# Fitting a minibinder to a Mesorhizobium N-acetyltransferase

The site on this N-acetyltransferase, from an unclassified Mesorhizobium, posed a mixed chemical problem. A binder had to cover exposed nonpolar side chains while accommodating the charges and open backbone groups around them. All structures and binding effects described here were predicted by computation, and none was measured in a laboratory.

Target sequence: MVQQLTDPSVGLTSFQQALGDGEISPVRCKLDPDLYVLVDEPAGTPRFTYARIEEDGTVTAIAILAIVEPMEGLPCFQLGYAVPEQYRNQGRAKKVVKAALAEHQHGFANANVHTFYVEAVVGADNPISQAVAAATISDQPEAGSDKFAEVPVLQYVRKFEPAGG

Starting minibinder, 79 residues: MIRYYRVDVTINGKNVRIDLEVRKEGDESALPFAVTNLEVDPDAELTADDLDEIMVTIFNEMLALSEAGEFQFRRSIRR

The binder met the target through its third strand, its helix and a C-terminal tail. Each trial mutated the working design, meaning the best design up to that point, and was compared with it.

## The helix face and its flanks

Trial 1 combined L31F, I58T and F73R, and was predicted to impair binding severely. Binder Leu31 had rested on target Ala43, Ile58 on target Pro46, and Phe73 on target Ile67, Glu69 and Pro70. The variant could not be placed reliably, so its contacts were unknown. Making two nonpolar contact residues polar was a plausible cause, but no single mutation could be blamed.

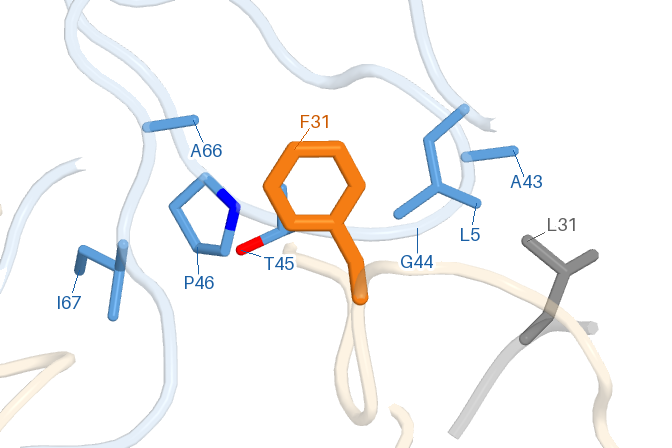
L31F is overlaid on the earlier pose near target Ala43, Gly44 and Pro46, with the old side chain gray, the new one orange and target residues blue. Here and below, any dashes link polar atoms that lie close in one sampled model; the text follows the consensus of the predictions, so the two can differ.

Trial 2, D52W with M62F, left predicted binding about the same and was not kept. Binder Asp52 had lain against target Phe48, Gly107 and Phe108. Tryptophan retained these, reached target Lys30 and Glu103, and hydrogen-bonded to Tyr50. Binder Phe62, however, lost the methionine's contacts with target Pro46 and Ile67, so a gain and a loss may have cancelled.

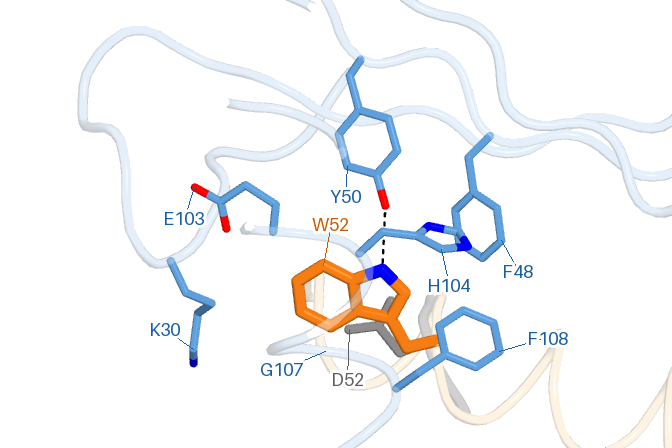
D52W is shown with target Phe48, Tyr50, Gly107 and Phe108.

Trial 3 introduced E53P and F59Y, and ranked far lower. Binder Pro53 still touched target Ala111, while Tyr59 kept target Ile67 and Pro75 but lost Pro70. Proline lacks the backbone NH that a helix uses for hydrogen bonding, so strain in the helix may have added to the cost of this small change in contacts.

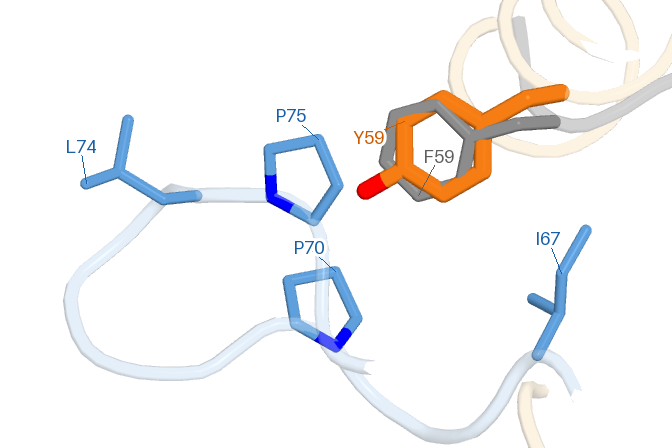
F59Y is shown with target Ile67, Pro70, Leu74 and Pro75.

## The tail along the target's strands

In trial 4, R78Y made no appreciable difference to predicted binding, and arginine stayed. Tyrosine exchanged a salt bridge with target Glu150 for packing against Lys147. The backbone hydrogen bond to target Ser145 persisted, suggesting that the main chain mattered more here than the side chain.

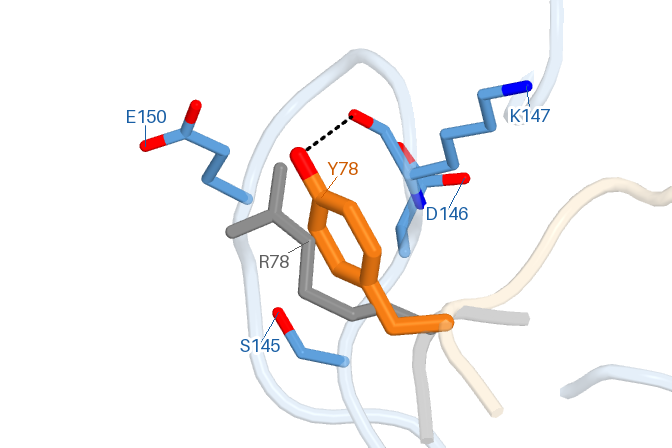
R78Y is shown with target Ser145, Lys147 and Glu150.

Trial 5, I77F, was predicted to improve binding and became the working design. The isoleucine had touched target Val121, Val153 and Gln155. Phenylalanine gave up Val121 but extended across target Glu142, Ala143 and Gly144. A flat ring probably suited this stretch, where small residues leave the backbone accessible. The gain came even though binder Ser76 lost a hydrogen bond to target Glu119 and binder Arg78 lost its salt bridge.

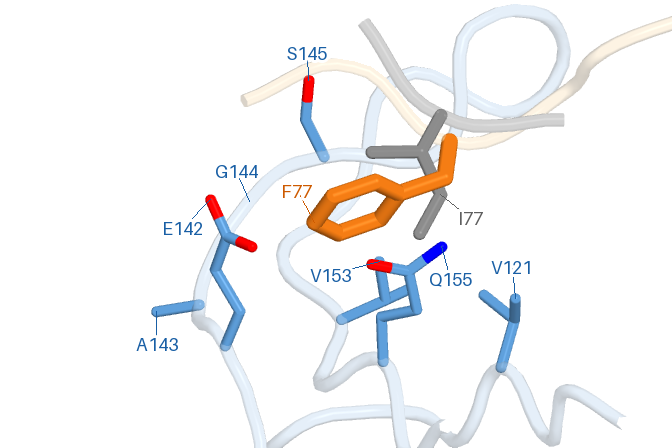
I77F is shown with target Val121, Glu142, Ala143, Gly144, Val153 and Gln155.

## The helix and the base of the tail

With D52F and R74A, trial 6 gave a better predicted binder, and both mutations were carried forward. Binder Phe52 kept the aspartate's contacts with target Phe48, Gly107 and Phe108 and added His104, putting a ring in place of a charge on an aromatic patch. Binder Arg74 had made a backbone hydrogen bond to target Glu69, whereas Ala74 bonded to the backbone of target Val2 and packed against it. The aromatic match was an attractive explanation, but neither mutation was tested alone.

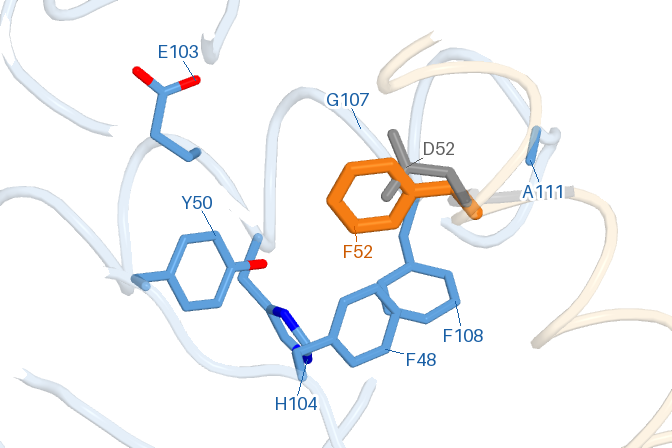
D52F is shown with target Phe48, His104, Gly107 and Phe108.

Trial 7 made F59Y alone, and the variant was expected to be a weaker binder. In the working design, Phe59 lay against target Pro70, Leu74 and Pro75. Tyrosine touched Ile67 and Pro75, again losing Pro70. The added hydroxyl probably fitted poorly in this nonpolar patch and displaced the ring.

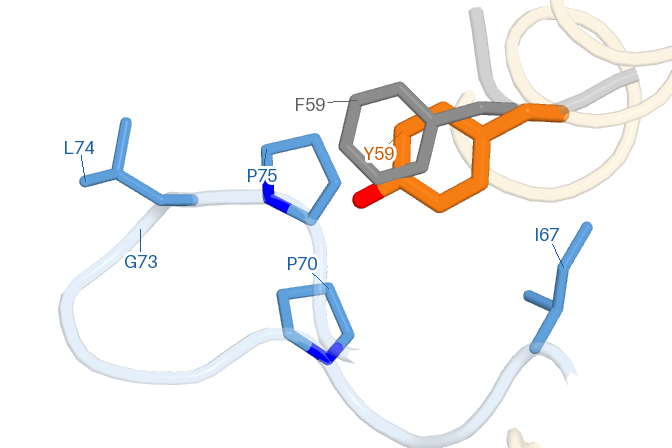
F59Y is shown with target Ile67, Pro70, Gly73, Leu74 and Pro75.

## The rim of the interface

Trial 8, Q72Y, ranked about level with the working design and was not adopted. Neither glutamine nor tyrosine made a lasting contact with the target from this loop position, so the new ring apparently had nothing to cover.

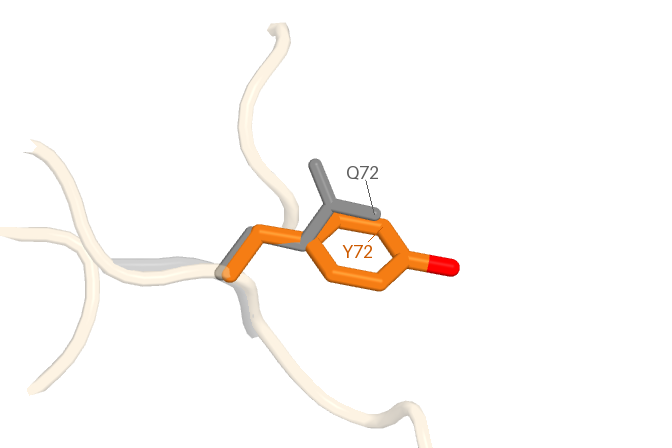
Q72Y is shown with no target residue near enough to draw.

Trial 9 paired D27S with E28Q, and predicted binding was essentially unchanged. Binder Asp27 and Glu28 had only grazed target Met1, with Glu28 also brushing Phe148. Afterward only a faint contact between Gln28 and target Met1 remained. The two charges seemed to contribute little, and the working design stood.

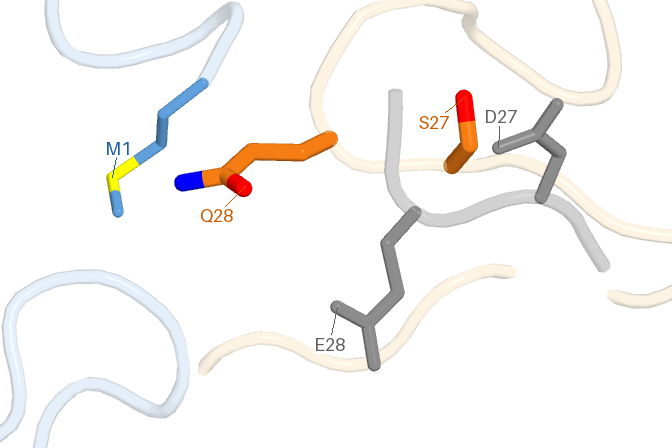
D27S and E28Q are shown with target Met1.

## The third strand, the tail and the helix between them

Trial 10 brought together P32Y, F59Y and S76E, giving a poorer predicted binder. Binder residue 32 moved from target Met1 to Gln3, and Tyr59 once more lost target Pro70. Binder Glu76 kept the serine's backbone bond to target Lys147 and its contact with Phe148, and added Leu5, but sat near the like charge of target Asp146. F59Y had already ranked lower alone, so the result said little about the other two mutations.

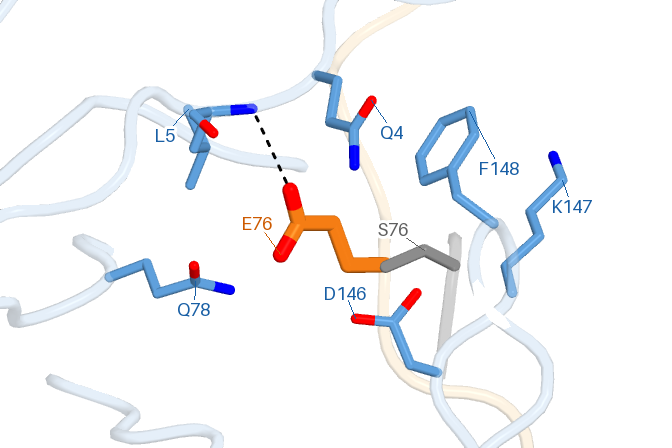
S76E is shown with target Leu5, Asp146, Lys147 and Phe148.

In trial 11, F73V and R75Q were together predicted to impair binding. Binder Phe73 had covered target Glu69 and Pro70, while the smaller valine reached only Pro70. Binder Arg75 had formed salt bridges with target Glu69 and Glu119, while neutral glutamine scarcely met Glu69. Binder Ser76 also lost its backbone bond to target Lys147. Either reduced packing or lost charge pairing could have loosened the tail.

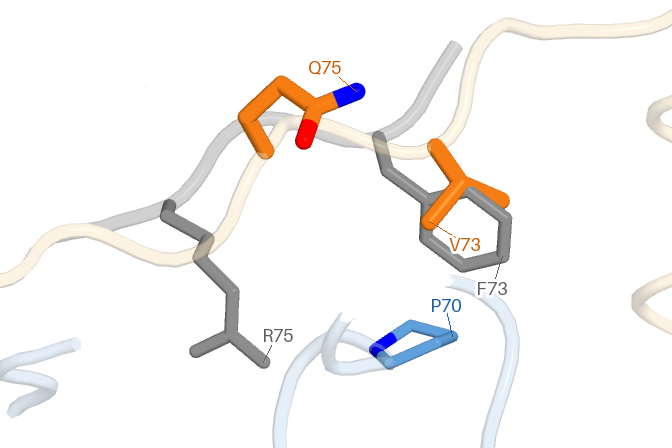
F73V and R75Q are shown near target Pro70, with the old binder overlaid on the new pose.

Trial 12, carrying F59Y, A74P and S76E, ranked lower. Binder Pro74 left target Val2 for Leu5, Thr45 and Val68, and made a backbone bond to Glu69. Binder Glu76 gained a hydrogen bond to target Gln78 and packing against Val121 and Asp146, though the last meant bringing two acids together. Binder Tyr59 again lacked the contact with target Pro70, which may have outweighed any benefit in the tail.

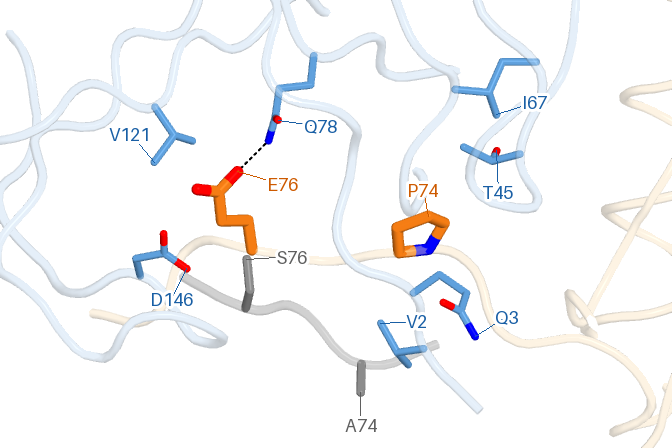
S76E and A74P are shown with target Val2, Thr45, Gln78, Val121 and Asp146.

Trial 13 combined D27L, A34D and F77Y, and was expected to give a weaker binder. Binder Leu27 lost the aspartate's faint touch on target Met1, and Asp34 sat against target Gly44 as alanine had. The clearest change was at binder residue 77, where tyrosine held none of phenylalanine's contacts. Binder Arg75 also lost its salt bridge to target Glu69. The hydroxyl may have dislodged the ring, although its effect was not isolated.

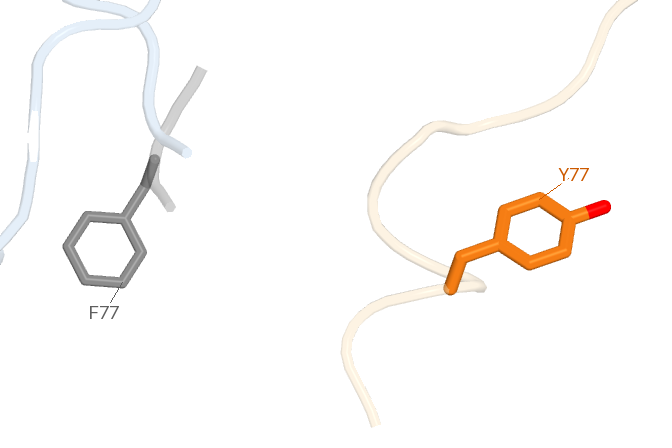
F77Y is shown with the old binder overlaid on the new pose and no target residue near enough to draw.

Trial 14 combined P32Y, T47D and S76E, ranked higher, and became the working design. Binder residue 32 left target Met1 to lie across Glu41, Ala43 and Gly44. Where binder Thr47 had only brushed target Val27, Asp47 formed a salt bridge with target Lys30. Binder Glu76 hydrogen-bonded to target Gln78 and kept the backbone bond to Lys147, while remaining near Asp146. This variant differed from that of trial 10 only in retaining Phe59 and adding Asp47, so one or both probably explained the reversal.

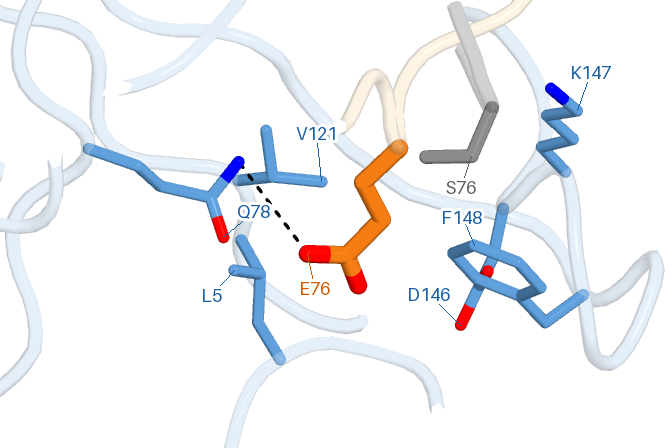
S76E is shown with target Gln78, Val121, Asp146 and Lys147.

## The start of the helix

Trial 15, A48W with L51M, gave a much poorer predicted binder. Binder Ala48 had touched only target Lys30. Tryptophan also reached target Glu103, His106, Gly107 and Asn110, hydrogen-bonding to Glu103. Binder Met51 added target Val37 to the leucine's contacts with Val27 and Val39. However, the binder shifted on the target and its third strand changed contacts, losing the backbone bond from Leu31 to target Gly44. The extra bulk may have gained local contacts at the expense of the overall fit.

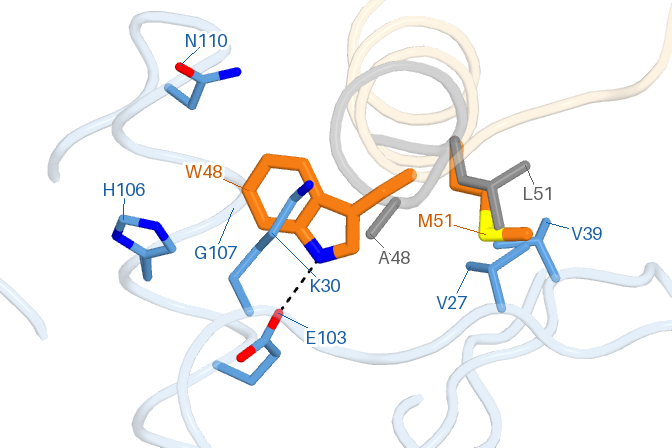
A48W and L51M are shown with target Val27, Lys30, Val39, Glu103 and Asn110.

## The whole interface

The best design overall came from trial 14. It carried P32Y, T47D, D52F, R74A, S76E and I77F, ranked far higher than the starting design, and had a confidently predicted interface.

Final sequence: MIRYYRVDVTINGKNVRIDLEVRKEGDESALYFAVTNLEVDPDAELDADDLFEIMVTIFNEMLALSEAGEFQFAREFRR

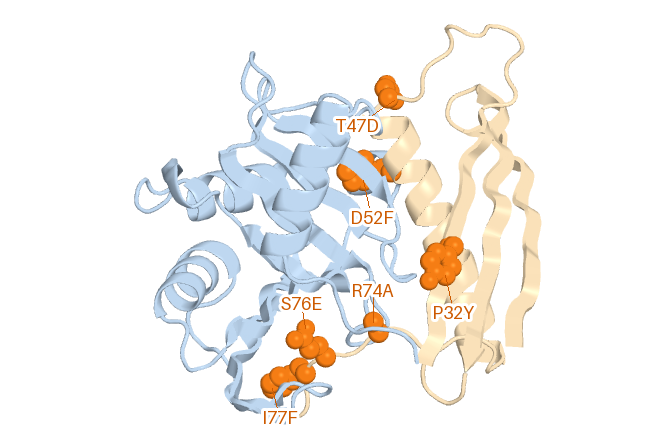
The final complex is shown with the target pale blue, the binder pale orange and the side chains that differ from the start as orange spheres.

The predictions favored a nonpolar helix face, with binder Phe52 on the aromatic patch around target Phe48 and Phe108, and binder Phe59 against target Pro70 and Pro75. Binder Leu51, Met55, Val56 and Met62 completed that face. In the tail, they favored Phe77 over target Glu142 to Gly144, along with retaining the binder's Phe73 and Arg75 pair beside target Glu69.

Backbone hydrogen bonds to target Gly44, Glu69, Ser145 and Lys147 held the strand and tail in the final model. An aromatic residue at binder position 32 and acids at 47 and 76 were favored as a set, while the substitutions tried at 72 and 78, and D27S with E28Q, mattered little.

The predictions argued against tyrosine at binder position 59 and, less certainly, at 77. They also disfavored combinations that put proline within the helix, made positions 58 and 73 polar, or crowded the start of the helix.